# A nanobody against a HicB family antitoxin

The target was a type II toxin-antitoxin system HicB family antitoxin from unclassified Caudoviricetes.

Target sequence: MKDSYSTIEVEVLLNEKLQYMGVFGSIRWSEADSCWHGKILGTKHLITYEGDSFEELKRSFKEVVEFTLDRYS

Starting nanobody, numbered sequentially along the chain: QVQLVESGGSLVQPGGSLRLSCAASGRTSRLLEVGWFRQAPGKEREFVAAIRKRTGTANYADSAKGRFTLSRDNTKNTVYLQMNSLKPDDTAVYYCAAAILLADPANEELYKYWGQGTQVTVSS

In silico complex, binder last:
């Protein structure tokens, strides 16, 4: 049994999703672009983020969530 | 922290060309897209074009298609807007903006960082 952790950083849920401040995002690798990428889940608008490494992907996701919550909360 | 500085705005004759530059400094590795917007006197600011830094894929407003070309030089953290066949209607302050996400490039609310603007004036 594995529990999700809540920290001041991004939570990785079962290696399938990112979670931060109640917002979820997908995790994908693109062979074509040689990068990690994902999209914000549960929204009408397509909003995506990317990073060259998994750590950069998590950082990008966190910043995107903070930016969008600040603007559209 | 990211700072954007536009340059290259000037007075030109109709039919002329200009190249605008947007130089980015600071934590630029997180930027995903750079866009150009413009605001003419008495009008709302409008989308001109945007370029995705990773791929170089560009999107243009209808008013820019066929006349304006975006390019980037990631080694200099600079984006260029080549404007050809300029018309008086292109007179505006041109703003560079940068986003940490990818979404509708025409939605200015989704751009986190903005430059101060550079004036382009097209008159005979």
């Amino acid at each position: 049994m594995k529990d999700s952790y809540s920290t001041i950083e991004v939570e990785v849920l079962l290696n399938e999703k990112l979670q931060y401040m109640g917002v979820f995002g997908s995790i994908r690798w693109s062979e074509a672009d040689s990068c990690w990428h994902g999209k914000i889940l549960g929204t009408k608008h397509l909003i995506t983020y990317e990073g060259d490494s998994f750590e950069e992907l998590k950082r990008s996701f966190k910043e995107v969530v903070e930016f969008t919550l600040d603007r559209y909360s | 922290q990211v700072q954007l500085v536009e340059s290259g705005g000037s007075l030109v004759q109709p039919g002329g060309s200009l190249r605008l530059s947007c130089a980015a400094s600071g934590r630029t590795s997180r930027l995903l897209e750079v866009g150009w917007f413009r605001q003419a006197p008495g009008k709302e600011r409008e989308f001109v074009a945007a370029i995705r830094k990773r791929t170089g894929t560009a999107n243009y407003a209808d008013s820019a298609k066929g006349r304006f070309t975006l390019s980037r030089d990631n080694t200099k953290n600079t984006v260029y807007l080549q404007m050809n066949s300029l018309k008086p209607d292109d007179t505006a302050v041109y703003y560079c903006a940068a986003a940490i996400l990818l979404a509708d490039p025409a939605n200015e609310e989704l751009y986190k960082y903005w430059g101060q603007g550079t004036q382009v004036t097209v008159s005979s």

All structures and effects on binding described here came from computation, not measurement.

## The acidic patch and the CDR3 contacts

The first mutant changed the nanobody's arginine 54 to lysine, leucine 102 to threonine and leucine 110 to methionine. Arg54, in CDR2, had lain against the target's Asp33, Cys35 and Glu50, forming salt bridges with Glu50 and Asp52. In CDR3, Leu102 had shared a backbone hydrogen bond with target Thr48, and Leu110 had touched target Tyr72. Predicted affinity decreased relative to the starting design, which remained the reference. The mutant could not be placed reliably, and no single mutation could be blamed.

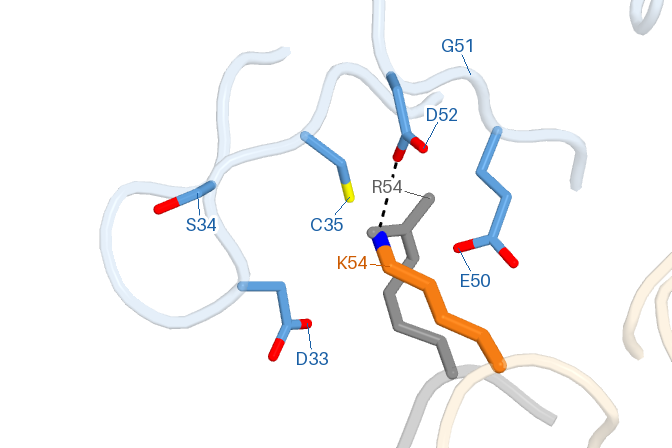
Arginine 54 to lysine, with the old side chain gray, the new one orange, and target residues including Asp33, Glu50 and Asp52 blue. Each close-up shows one of several predicted models, with close polar atoms joined by dashes; the text follows the consensus of the predictions, so the two can differ.

Tyrosine 111 to phenylalanine removed a hydroxyl from a CDR3 residue that only grazed the target's Phe67 and Arg71. The predicted effect was negative. No dependable binding geometry emerged, and such marginal contacts did not explain the loss.

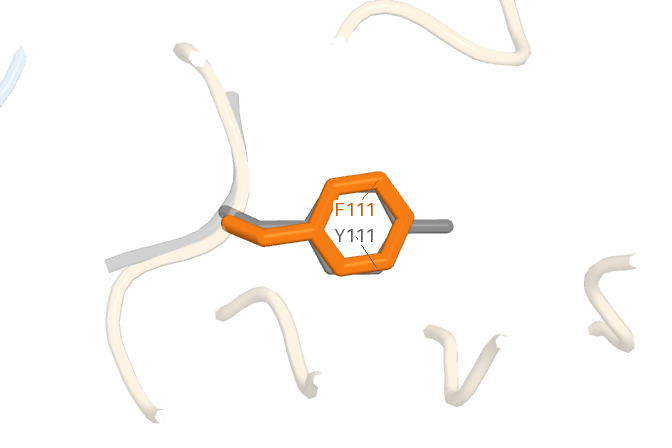
Tyrosine 111 to phenylalanine, with no target residue close enough to draw.

Arginine 54 to valine put a short, branched side chain in place of the one paired with target Glu50 and Asp52. This was predicted to diminish binding. The new contacts were uncertain, but the acidic patch probably needed the charge and reach that valine lacked.

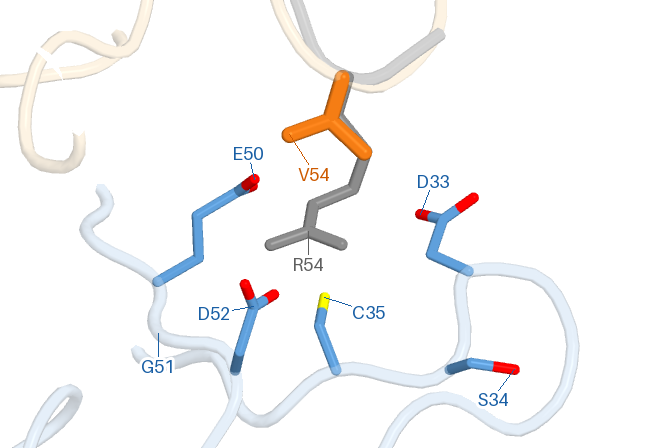
Arginine 54 to valine, overlaid on the reference pose near target Asp33, Cys35, Glu50 and Asp52.

In CDR3, isoleucine 100 to methionine altered a residue resting on Glu63 and Val64 of the target helix. Predicted affinity fell, and the nanobody's position became unclear. The stiffer, branched isoleucine may have fitted the helix surface better than a flexible chain.

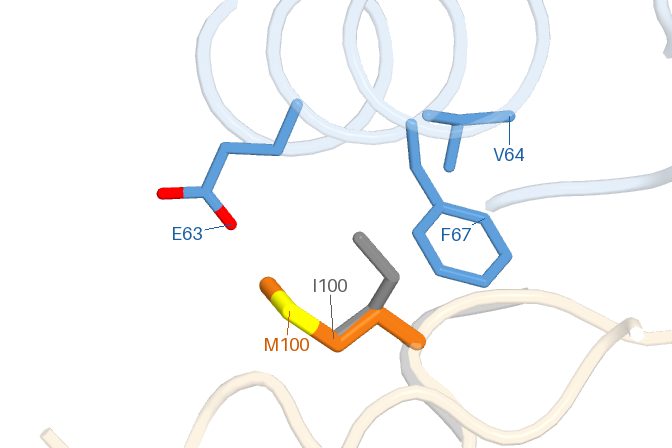
Isoleucine 100 to methionine, overlaid on the reference pose beside target Glu63, Val64 and Phe67.

Leucine 110 to valine shortened the side chain that met target Tyr72. The mutation was predicted to destabilize the complex. There was no trustworthy structure to inspect, though valine may have been too small to cover the nearby nonpolar surface.

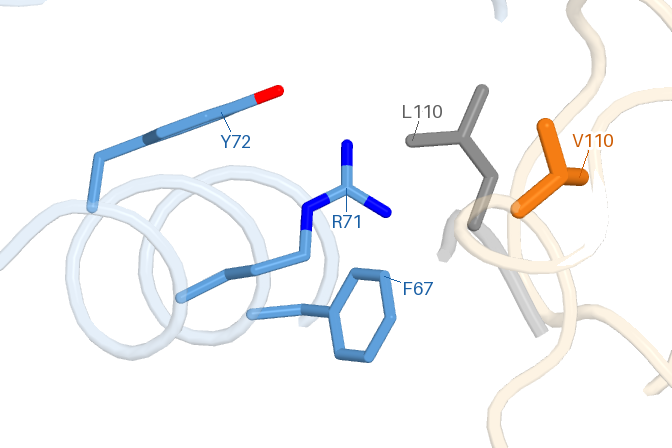
Leucine 110 to valine, with target Phe67, Arg71 and Tyr72.

The next mutant combined threonine 55 to histidine, leucine 101 to threonine and alanine 103 to leucine. Thr55, in CDR2, had just brushed target Asp33. Leu101 had nestled among the target's Ile47, Val64 and Phe67, and Ala103 had also met Ile47. Together the mutations were predicted to diminish binding, and the interface was left unresolved. A polar threonine in a hydrophobic patch, or crowding at position 103, could have been responsible, but neither was tested alone.

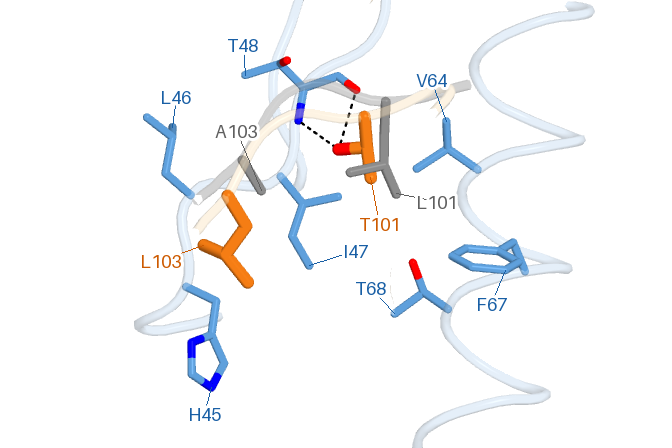
Leucine 101 to threonine and alanine 103 to leucine, with target residues including Ile47, Val64 and Phe67.

Lysine 112 to glutamate reversed the charge of a CDR3 residue lying against target Phe67. Predicted affinity decreased, with no clear binding arrangement. Lysine's longer hydrocarbon stem and positive charge plausibly suited an aromatic neighbor better than a carboxylate did.

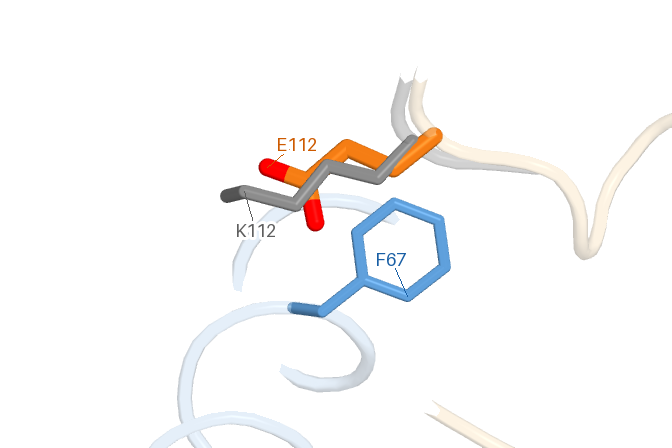
Lysine 112 to glutamate, beside target Phe67.

## The target's strands and the rim near Tyr72

Leucine 32 to lysine, arginine 52 to tyrosine and leucine 102 to serine came together. Leu32, in CDR1, had covered target Tyr49 and Glu50, while Arg52, in CDR2, had formed salt bridges with target Asp33 and Glu50. Leu102 had supplied the backbone bond to target Thr48. The predicted effect was negative, and the mutant's placement was doubtful. Lost nonpolar contact and lost charge pairing were both possible causes.

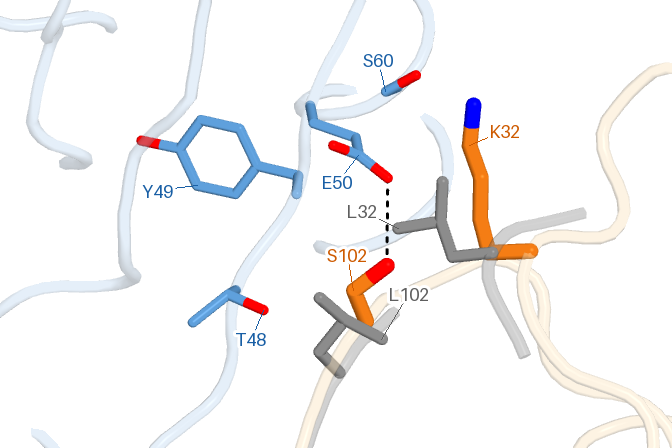
Leucine 102 to serine and leucine 32 to lysine, with target Thr48, Tyr49, Glu50 and Ser60.

Leucine 110 to glutamine made the neighbor of target Tyr72 polar at roughly the same size. This was predicted to destabilize the complex. Although the new contacts could not be established, the result suggested, as valine had, a preference for hydrophobic bulk here.

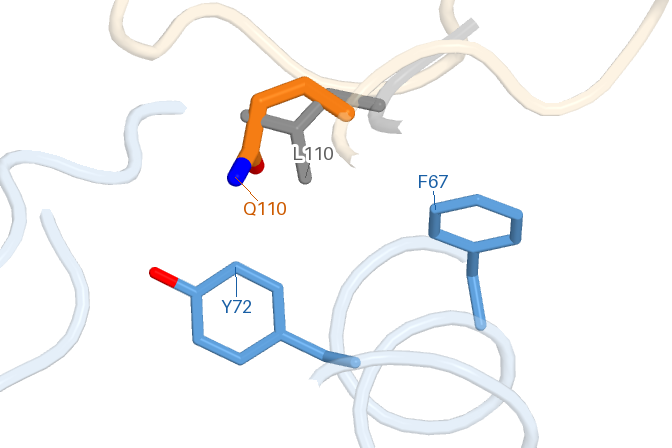
Leucine 110 to glutamine, with target Phe67 and Tyr72.

Another mutant joined arginine 54 to tyrosine with leucine 102 to methionine and glutamate 109 to aspartate. Arg54 had engaged the target's acidic patch and Leu102 its Thr48, whereas Glu109, in CDR3, had only skimmed its Phe67, Arg71 and Tyr72. Predicted affinity dropped, and no convincing arrangement was found. Removal of the Arg54 salt bridges was a reasonable suspect, although the accompanying mutations could have contributed.

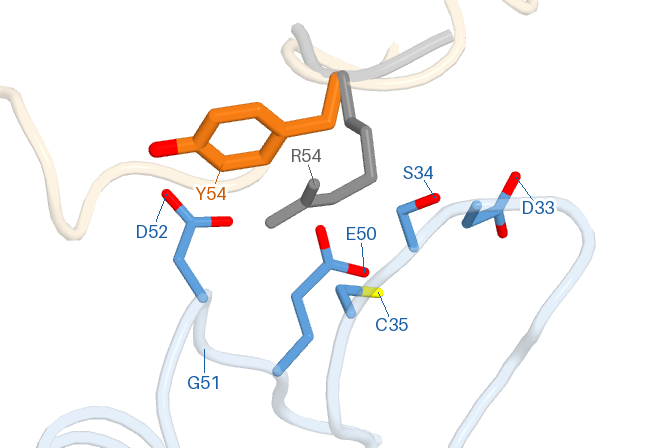
Arginine 54 to tyrosine, overlaid on the reference pose near target Asp33, Cys35, Glu50 and Asp52.

## The surface between strand and helix

Leucine 101 to methionine lengthened the side chain seated between the target's strand residue Ile47 and helix residues Val64 and Phe67. It was predicted to boost binding, and this mutant became the reference. Met101 kept those neighbors and also reached target Thr68, while the nanobody's Leu110 lost its contact with target Tyr72. The unbranched chain probably extended farther along the helix while keeping the patch hydrophobic.

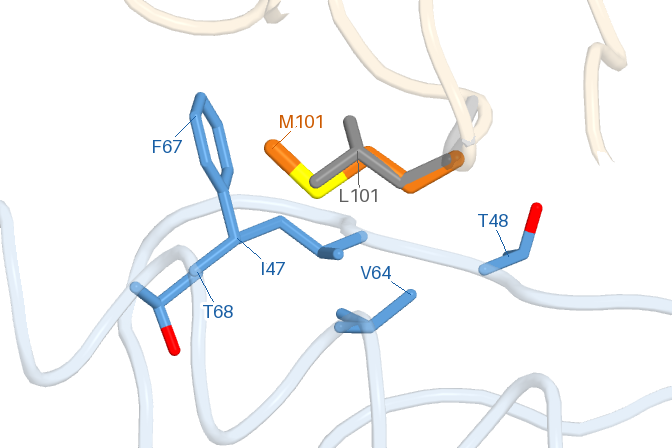
Leucine 101 to methionine, with target Ile47, Val64, Phe67 and Thr68.

On this background, arginine 27 to leucine was combined with leucine 32 to tryptophan and leucine 102 to tyrosine. Arg27, in CDR1, had formed a salt bridge with target Glu63, and the two leucines had lined the target strand from Thr48 to Glu50. Predicted affinity decreased sharply. The complex could not be modelled with confidence, so the cause stayed open: the lost salt bridge, large rings crowding the strand, or both.

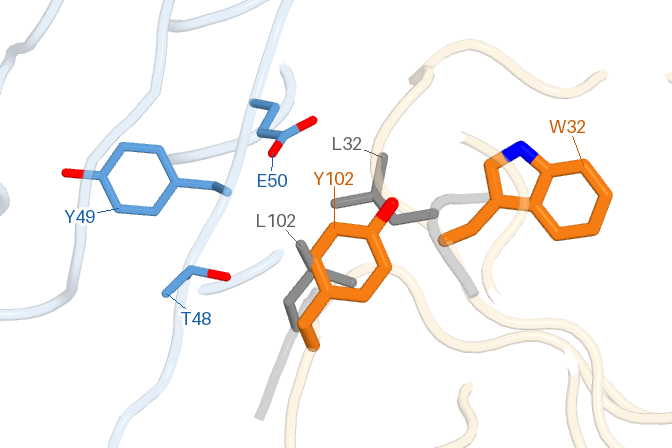
Leucine 102 to tyrosine and leucine 32 to tryptophan, with target Thr48, Tyr49 and Glu50.

Leucine 110 to tryptophan enlarged a residue that by now made only glancing contact with target Phe67. The mutation was predicted to stabilize the complex and joined Met101 in the reference. Trp110 lay against the target's His45 and Ile47. Its broad ring apparently reached surface that leucine could not, consistent with the losses seen for the smaller valine and the polar glutamine.

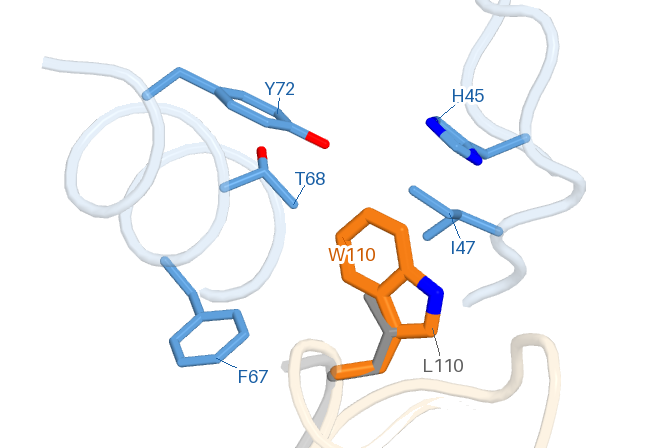
Leucine 110 to tryptophan, with target His45, Ile47, Phe67, Thr68 and Tyr72.

Tyrosine 111 to tryptophan enlarged the adjacent residue, which also scarcely met target Phe67. Predicted affinity was essentially unchanged, and the reference kept its tyrosine. Trp111 only brushed the target's Phe67 and Arg71, so the extra ring area seemed to find little to cover.

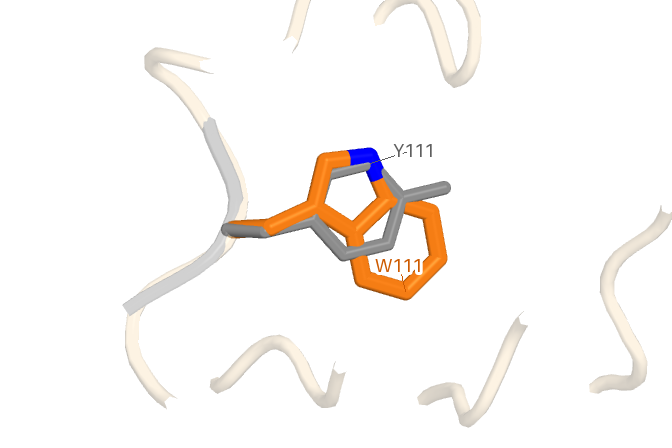
Tyrosine 111 to tryptophan, with no target residue near enough to be shown.

## CDR1 along the helix and strand

One mutant changed arginine 30 to serine, methionine 101 back to leucine and glutamate 109 to glutamine. Arg30, in CDR1, had leaned on the target's Arg59 and Glu63, forming a salt bridge with the glutamate but sitting close to the arginine's like charge. Met101 had occupied the hydrophobic patch, and Glu109 by now had a backbone hydrogen bond with target Arg71.

The predicted effect was positive, and all three mutations passed into the reference. Ser30 hardly reached target Glu63, Leu101 gave up the contact with target Thr68, and Gln109 kept the backbone bond. Relief of repulsion at position 30 may have helped, but the nanobody's Arg27 now lay near target Arg59 instead. The contacts therefore did not clearly explain the gain, and no one mutation could be credited.

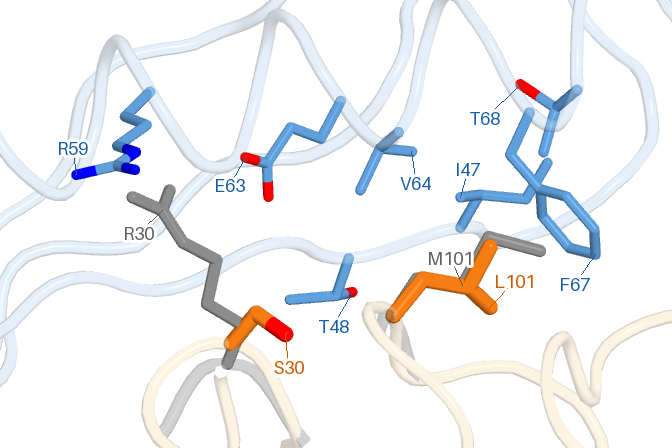
Methionine 101 to leucine and arginine 30 to serine, with target residues including Ile47, Arg59, Glu63 and Phe67.

Leucine 32 to lysine, this time alone, placed a charge on the side chain covering target Tyr49 and Glu50. It was predicted to diminish binding and was not kept. Lys32 still touched Glu50, without forming a salt bridge, but left Tyr49. Elsewhere, the nanobody's Ile100 lost target Val64, while its Gln109 gained a hydrogen bond to target Tyr72 and its Trp110 settled against that same residue. Nonpolar contact at position 32 seemed to be worth more than a positive charge near the glutamate.

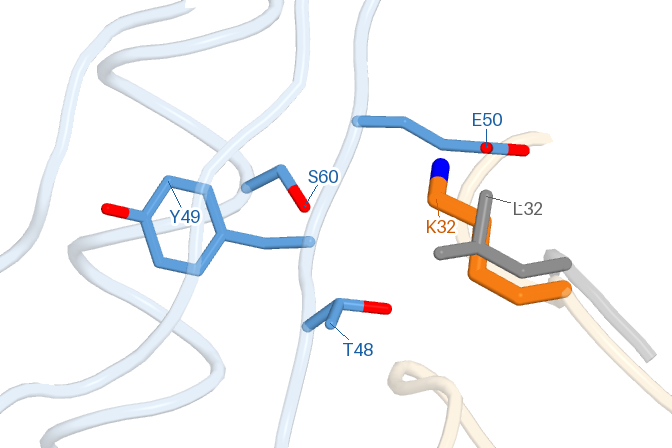
Leucine 32 to lysine, with target Thr48, Tyr49, Glu50 and Ser60.

## The interface as a whole

The best design carried arginine 30 to serine, glutamate 109 to glutamine and leucine 110 to tryptophan, with position 101 returned to leucine. Its predicted binding was far better than that of the starting nanobody, and its interface was modelled with confidence.

Final sequence: QVQLVESGGSLVQPGGSLRLSCAASGRTSSLLEVGWFRQAPGKEREFVAAIRKRTGTANYADSAKGRFTLSRDNTKNTVYLQMNSLKPDDTAVYYCAAAILLADPANEQWYKYWGQGTQVTVSS

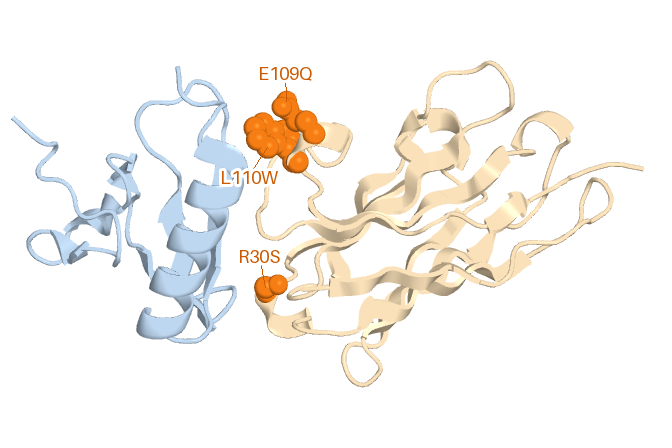
The final complex, with the target pale blue, the nanobody pale orange and the side chains that differ from the start as orange spheres.

The predictions favored a hydrophobic CDR3 spanning the target's strand and helix. Branched Ile100 met target Glu63 and Val64, leucine or methionine at 101 covered target Ile47, Val64 and Phe67, and small Ala103 adjoined Ile47. Leu102 paired its backbone with target Thr48, Gln109 made a backbone bond with target Arg71, and Lys112 flanked target Phe67. Position 110 did best with a large aromatic side chain, which in the final model touched the target's His45, Ile47, Thr68 and Arg71.

Around this core, the favored design matched acidic target residues with arginines: Arg27 with Glu63, Arg52 with Glu50, and Arg54 with Glu50 and Asp52. It kept a medium-sized nonpolar residue at 32 against target Tyr49 and accommodated a small neutral one at 30. Single mutations argued against valine at 54, lysine at 32, methionine at 100, a smaller or polar residue at 110, phenylalanine at 111 and a negative charge at 112. The largest predicted loss, and the combination most clearly to avoid, came from removing Arg27 while placing bulky aromatics at 32 and 102.